Designing a minibinder against the hydrolase RBBP9

Our target is the hydrolase RBBP9, with this sequence: MDMEEVKVVIVPGNGAGNVEAANWYGWLHYKLKENNVKSILRNMPDPITARESVWLPFMQDELGCDENTIIVGHSSGAEAAMRYTETHKVKGIVLVSACVTDLGDANERASGYYNRLWQWDSIRANTGFIAQYGSTDDPFIPWLEQKEVADQLNSNLFKFEDKGHFMNTAFPELLAFLKSVL

The minibinder starts out as: DEERRRRLAAAMRRAVREVGYSRDPDELLRELVRLAREEGFSDEELLEFAERLLRQMGFRFSEEELRRRMGL

The predicted pose of the binder on its target:
Amino acid sequence: MDMEEVKVVIVPGNGAGNVEAANWYGWLHYKLKENNVKSILRNMPDPITARESVWLPFMQDELGCDENTIIVGHSSGAEAAMRYTETHKVKGIVLVSACVTDLGDANERASGYYNRLWQWDSIRANTGFIAQYGSTDDPFIPWLEQKEVADQLNSNLFKFEDKGHFMNTAFPELLAFLKSVL
Amino acid sequence: DEERRRRLAAAMRRAVREVGYSRDPDELLRELVRLAREEGFSDEELLEFAERLLRQMGFRFSEEELRRRMGL
């Protein structure tokens, strides 16, 4: 009996219809399974807008996020991870290509993640660790927003200059990090 | 100028969303061109951003090749 089974929940960026085929999500999911780590990766409801009112309940009720969960969030999934962690305890969060504003984008504004202050102290209090992957050449997310997340959360920031929006098909650095904390 | 860069970044995000993160560069470029034309961006602005986006996906197109694929 494993009363503290740790699981990794991968929350994709908005727009990923088939999440197993998008970016590095499927690669990481299957690598975790090969290493006997429980991993959850599911197609998300409302995938284009990623509304907070839809994604947060889905993360809790369908993906099973709880205090034994490491949430790996990419782009919109990073904001979902942060908002979830404002009010729920988790084992850890990994934020990839995170931002703090709607970037002046009507679709992002409609999501609801950016219409109020971020509760940075609550996020920090509700997670055991915060890792962050950011790249200064991200064409979607200005570096200053990624830096703000890192500064406010005091994250363990892995900073790159050539990974763009992290749309790579394999992510060995992240796998190595996860193995180090599991 | 900052606002214009934000609008183009938004068009790029929409293009990626519309093709579901497809690894087919021609699908992505077609959508980016369509969205950027709706917003009134110049061909030169579009080329710069398309090159940056495709490079991060592992493509190494010359400017001439990129222009050809985008119909510029």
């Amino acid at each position: 009996m494993d009363m503290e089974e740790v699981k990794v929940v991968i929350v994709p960026g908005n727009g990923a219809g088939n999440v197993e085929a998008a970016n590095w999500y499927g690669w990481l999911h299957y690598k975790l399974k090969e290493n006997n780590v429980k991993s959850i990766l599911r197609n998300m409801p409302d995938p284009i807008t990623a509304r907070e009112s839809v994604w947060l309940p889905f993360m809790q009720d369908e993906l099973g996020c709880d205090e034994n969960t490491i949430i790996v969030g990419h782009s919109s999934g990073a904001e979902a991870a942060m908002r979830y962690t404002e009010t729920h305890k988790v084992k850890g969060i990994v934020l990839v290509s995170a931002c703090v504003t709607d970037l002046g984008d009507a679709n992002e504004r409609a999501s609801g993640y950016y219409n109020r202050l971020w509760q940075w102290d609550s996020i920090r209090a509700n997670t055991g660790f915060i890792a962050q992957y950011g790249s200064t050449d991200d064409p979607f997310i200005p570096w200053l927003e990624q830096k703000e997340v890192a500064d406010q959360l005091n994250s363990n920031l892995f900073k790159f200059e050539d990974k763009g929006h992290f749309m790579n098909t394999a992510f060995p650095e992240l796998l190595a990090f996860l193995k180090s904390v599991l | 100028d900052e606002e214009r860069r934000r609008r183009l970044a938004a068009a790029m995000r929409r293009a990626v969303r519309e093709v579901g993160y497809s690894r087919d560069p021609d699908e992505l470029l077609r959508e980016l061109v369509r969205l950027a034309r709706e917003e009134g961006f110049s061909d030169e602005e579009l080329l710069e951003f398309a090159e940056r986006l495709l490079r991060q996906m592992g493509f190494r197109f010359s400017e001439e090749e990129l222009r050809r694929r985008m119909g510029l």

Every structure and binding outcome here is a computational prediction, untested by experiment.

We begin with lysine in place of the binder's Arg6, arginine in place of Met12, isoleucine in place of Tyr21 and tyrosine in place of Gln56. This mutant is predicted to bind far more weakly than the parent, our best design so far, and cannot be placed reliably. In the parent, Tyr21 hydrogen-bonds to the backbone of target Asn14 and lies against Gly15, Ala16, Ala22, Asn23 and Met167. Isoleucine lacks its ring and hydroxyl, though the other mutations may also contribute.

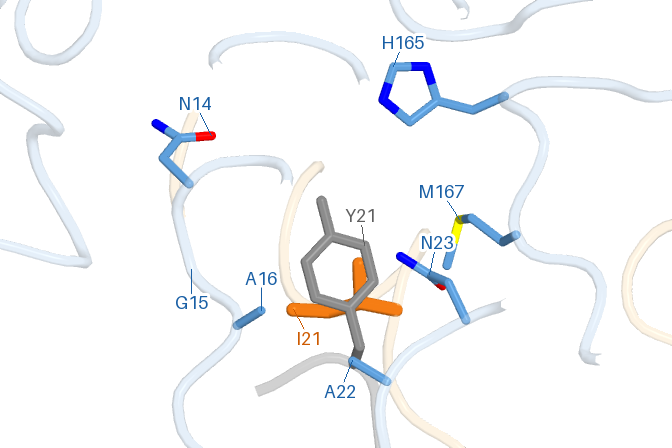
Isoleucine in place of Tyr21, overlaid on the parent's pose near Asn14 and Met167, with the old side chain gray, the new one orange and target residues blue. The close-ups each come from a single predicted structure, whose polar contacts are dashed; a bond that most other predictions lack is treated as absent in the text.

Next come asparagine in place of the binder's Arg23 and alanine in place of Arg34. Predicted binding is sharply reduced, with no trustworthy pose. Arg23 reaches from a loop to target Thr169, which the shorter asparagine may miss. Arg34 has no stable target contact but could matter to the fold.

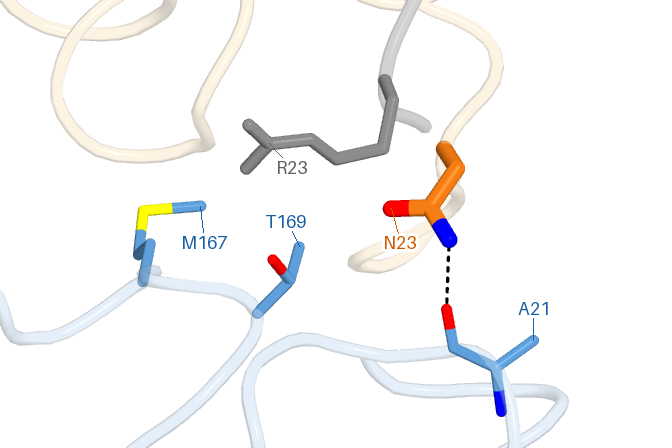
Asparagine in place of Arg23, with target Ala21, Met167 and Thr169.

With valine in place of Ala9 and histidine in place of Gln56, predicted binding is essentially unchanged. Valine leans on target Phe140, which alanine only grazes. Gln56 touches target Pro139 and Gly164 and hydrogen-bonds to the His165 backbone; histidine bonds instead to Asp137 and the Asp162 backbone. Binder Met12, meanwhile, loses Pro139. The trades seem to cancel, and the parent stays.

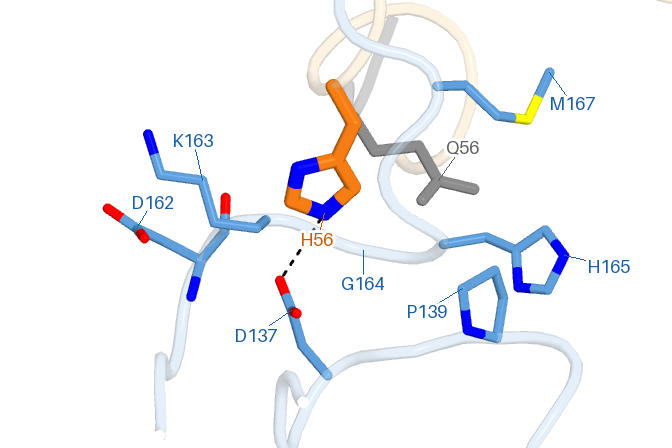
Histidine in place of Gln56, with target Asp137, Asp162 and His165.

Now we put histidine in place of Arg13 and threonine in place of Tyr21. The pair is predicted to diminish binding greatly, and the pose becomes uncertain. Arg13, in the first helix, forms a salt bridge with target Asp105 and a hydrogen bond to the Phe140 backbone. Histidine is shorter and mostly uncharged, while threonine offers little of tyrosine's surface, so either could be responsible.

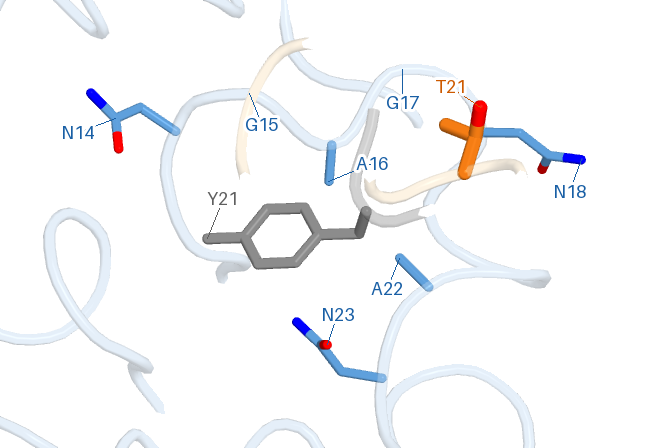
Threonine in place of Tyr21, overlaid on the parent's pose near target Asn14, Ala16 and Ala22.

Lysine in place of Ala10, together with valine in place of Gln56, is expected to reduce affinity. No dependable pose emerges. Ala10 only brushes target Asp105, so it has little to lose. Valine cannot hydrogen-bond through its side chain and suits a helix less well than glutamine, which may explain the decline.

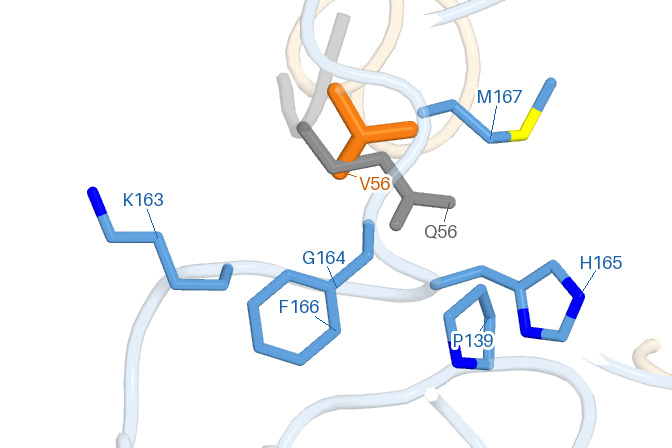
Valine in place of Gln56, with target Pro139, Gly164 and His165.

The next mutant has tryptophan in place of Met12 and serine in place of Met57. It is predicted to bind much more weakly, in no clear orientation. The parent's methionines cover hydrophobic surface, Met12 on target Pro139 and Phe140, and Met57 on target Met167. Tryptophan may crowd the first spot, and serine may leave the second exposed.

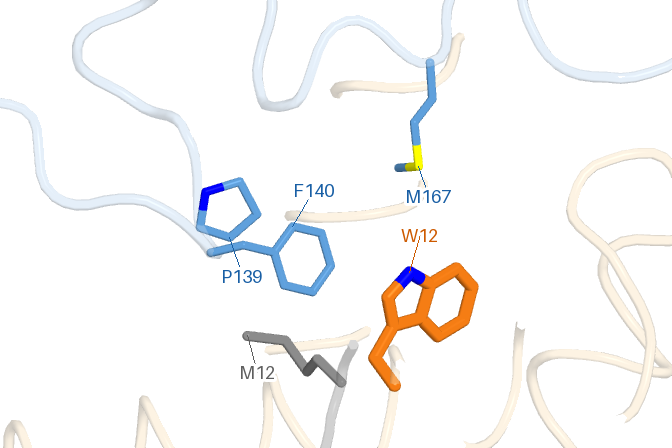
Tryptophan in place of Met12, with target Pro139, Phe140 and Met167.

Glutamate in place of Arg13, alanine in place of Gly20 and phenylalanine in place of Leu53 are together predicted to be strongly deleterious. Without a reliable complex, we reason from the parent. Glutamate would face target Asp105 with a like charge. Alanine could strain the binder's loop beside target Gly15, and phenylalanine adds bulk where Leu53 meets target Met167.

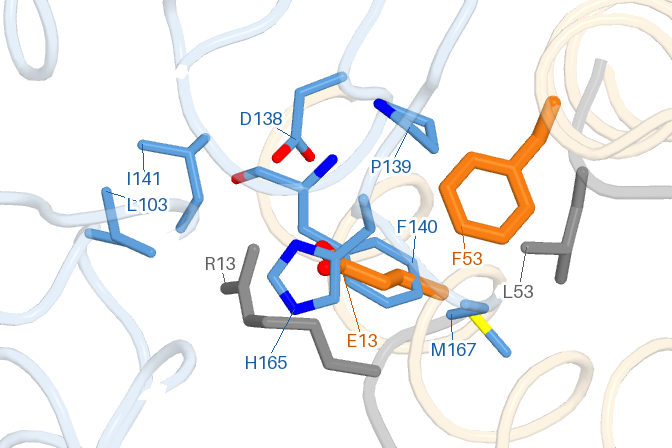
Glutamate in place of Arg13 and phenylalanine in place of Leu53, overlaid on the parent's pose near target Phe140 and Met167.

What about methionine in place of Arg13 and tryptophan in place of Gln56? The combination is predicted to be neutral, so we keep the parent. Methionine retains contact with target Phe140 but gives up the salt bridge. Tryptophan exchanges the His165 hydrogen bond for one to target Asp137 and rests against Pro139, Lys163 and Gly164. Arginine at 13 is thus replaceable in this setting, perhaps because tryptophan compensates.

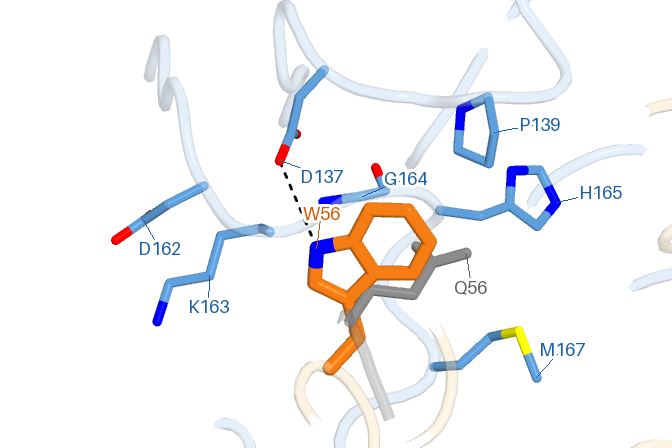
Tryptophan in place of Gln56, with target Asp137, Pro139 and Lys163.

Now take lysine in place of Arg13, tyrosine in place of Arg17, asparagine in place of Gly20 and isoleucine in place of Tyr21. Predicted binding drops steeply, and the binder finds no convincing position. Lysine preserves the charge at 13, but tyrosine cannot reproduce Arg17's salt bridge to target Glu108. The loop also loses its flexible glycine and its aromatic ring, so the causes are entangled.

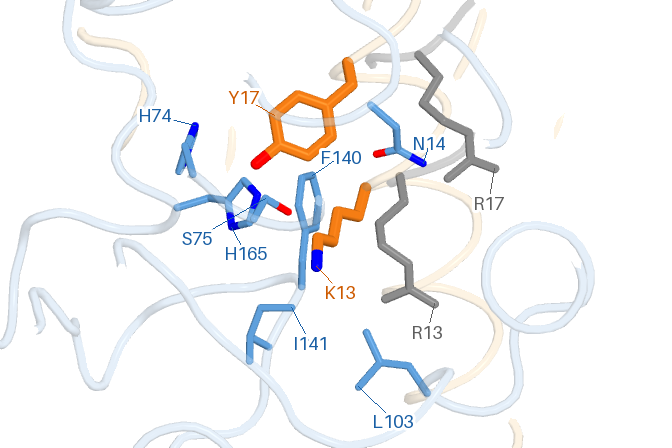
Tyrosine in place of Arg17 and lysine in place of Arg13, overlaid on the parent's pose near target Asn14, Ser75 and Phe140.

Glutamine in place of Arg6, serine in place of Ala9 and methionine in place of Tyr21 are expected to reduce affinity severely. The docking is again unresolved. Arg6 and Ala9 have little or no contact with the target, which makes Tyr21 the likeliest cause. Methionine is hydrophobic, but probably cannot mimic a flat ring lying against the target's Gly15 and Ala16.

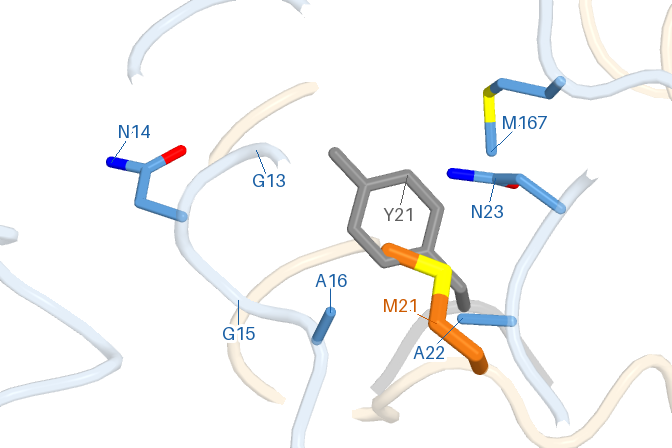
Methionine in place of Tyr21, with target Gly15, Ala16 and Met167.

With valine in place of Ala11 and serine in place of Gln56, the binder is predicted to bind far more tightly, and this mutant becomes the parent. Neither residue at 11 engages the target steadily. Serine lets go of target Pro139 but keeps a hydrogen bond to the His165 backbone, and its own backbone now bonds to those of Met167 and Asn168. Binder Arg55 also gains a salt bridge to target Asp137. A small polar side chain plausibly lets the third helix settle closer, though valine's share is unknown.

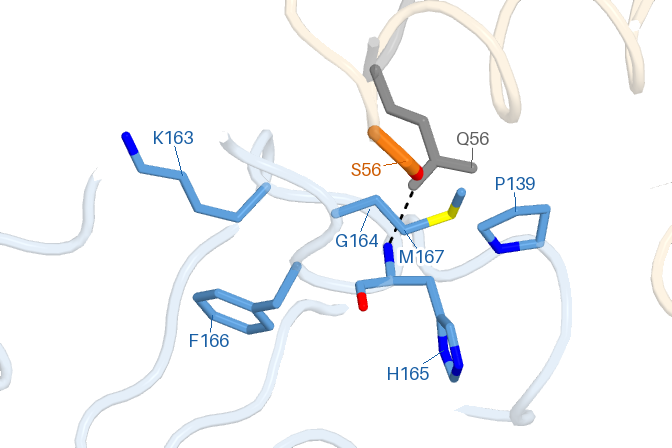
Serine in place of Gln56, with target Gly164, His165 and Met167.

We then try isoleucine in place of Ala10 and lysine in place of Glu31. Predicted binding is improved, and both are carried forward. Isoleucine sits against target Asp105, which alanine scarcely reaches, while position 31 stays off the interface. Binder Arg17 gains a salt bridge to Asp105, although Arg13 stops leaning on that residue, Met12 leaves Pro139 and the Arg55 bridge disappears. The extra surface and charge pairing may outweigh those losses.

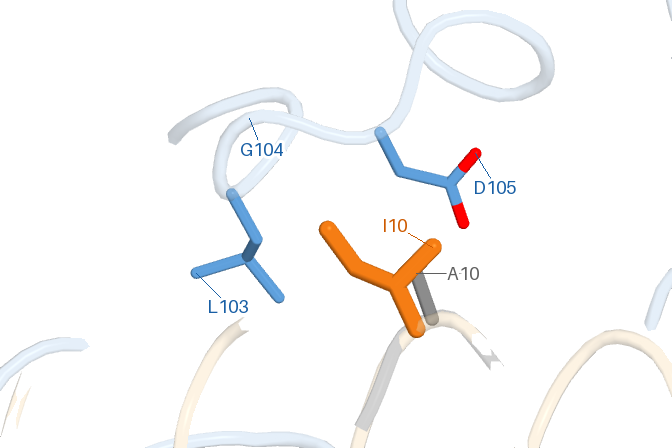
Isoleucine in place of Ala10, with target Leu103, Gly104 and Asp105.

Next we have alanine in place of both Arg30 and Val33, glycine in place of Ala36 and aspartate in place of Glu48. This set is predicted to boost binding and gives us a new parent. None of these positions, in the second and third helices, has a lasting target contact before or after. Binder Arg17 picks up target Asn14 and Ser56 loses Gly164, but those shifts hardly explain the gain.

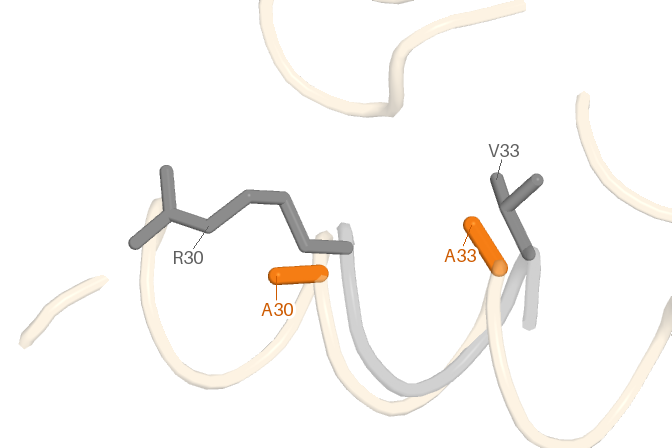
Alanine in place of Arg30 and Val33, with no target residue close enough to show.

Tryptophan in place of Ala9, glutamate in place of Arg17 and phenylalanine in place of Arg23 are predicted to diminish binding drastically, leaving no credible pose. Arg17 now bridges target Asp105 and Glu108, both of which should repel glutamate. Arg23 now hydrogen-bonds to the backbone of target Ala21 and Asn23, as a phenyl ring cannot. Tryptophan might also crowd target Phe140.

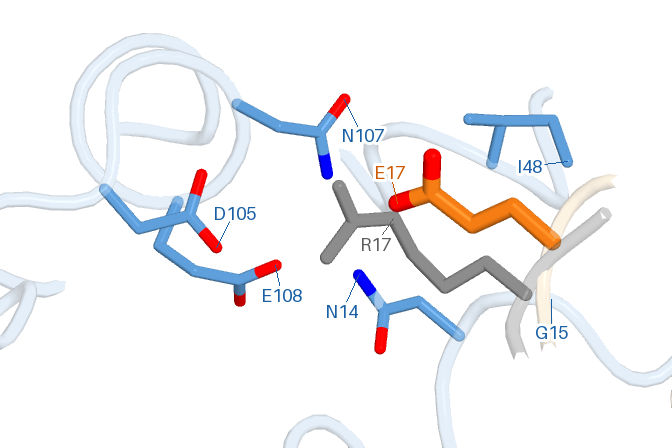
Glutamate in place of Arg17, overlaid on the parent's pose near target Asp105, Asn107 and Glu108.

Consider glutamine in place of Arg13, threonine in place of Val16, glutamine in place of Tyr21 and leucine in place of Phe49. Predicted binding is greatly reduced, and the placement is unreliable. In this parent, Arg13 pairs with target Glu108 and hydrogen-bonds to Ser75, Val16 touches Phe140 and Met167, and Phe49 covers Pro139 and Phe140. The mutant removes a charge, brings a hydroxyl to a hydrophobic patch and sheds two rings, any of which could hurt.

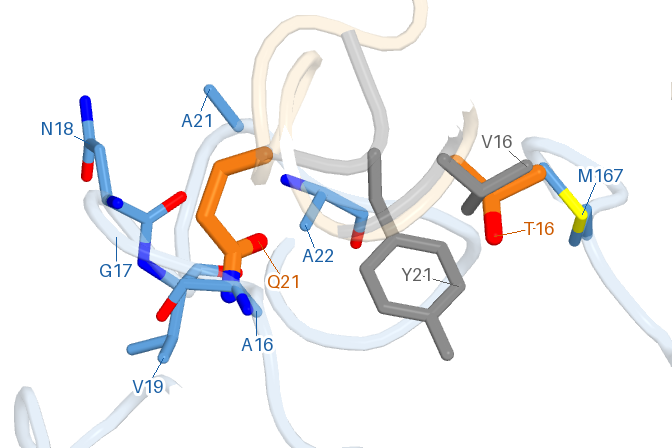
Glutamine in place of Tyr21 and threonine in place of Val16, overlaid on the parent's pose near target Ala16, Ala22 and Met167.

Methionine in place of Leu32, lysine in place of Arg37 and isoleucine in place of Leu47 are expected to enhance affinity, and we keep them. These conservative mutations make no steady contact with the target, old or new. They may adjust how the binder's helices fit together, but the contacts offer no explanation.

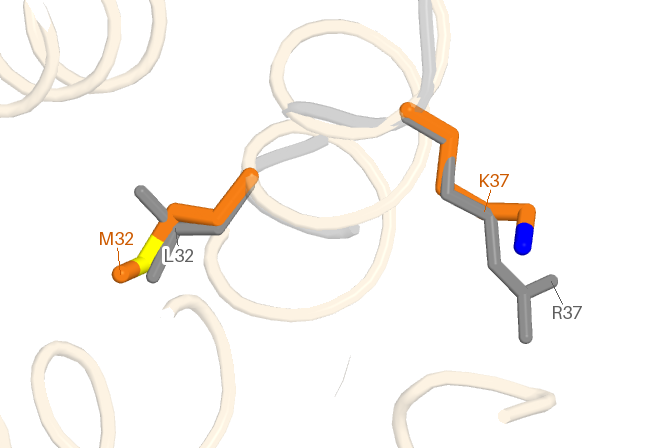
Methionine in place of Leu32 and lysine in place of Arg37, with no target residue near enough to draw.

That mutant is the best overall, predicted to bind far more tightly than the starting design, with a confidently modelled interface: DEERRRRLAIVMRRAVREVGYSRDPDELLAKMARLGKEEGFSDEELIDFAERLLRSMGFRFSEEELRRRMGL

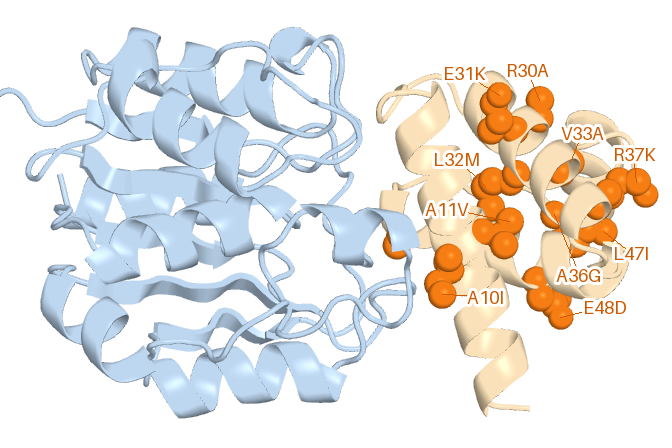
The final complex, with the target pale blue, the binder pale orange and side chains that differ from the start as orange spheres.

So what does RBBP9 want? The predictions favor hydrophobic cover for the target's Pro139, Phe140 and Met167, supplied by binder Val16, Phe49, Leu53 and Met57. They favor long, positive side chains at binder positions 13 and 17, facing the target's acidic Asp105 and Glu108, with Ile10 resting on Gly104 and Asp105. In the binder's loop, they favor Tyr21 against the target's Gly15, Ala16 and Ala22, and Arg23 donating hydrogen bonds to the target backbone. At 56, small polar serine accompanies a large predicted gain, although it is not among the final design's steady contacts.

The predictions argue against negative charge at 13 or 17, against polar replacements at 16 or 57, and above all against losing Tyr21, since every mutant without it is predicted to bind far more weakly. Because mutations always come in groups here, each of these preferences is an inference. Positions away from the interface also deserve attention, as changing them can improve predicted binding while leaving the main contacts in place.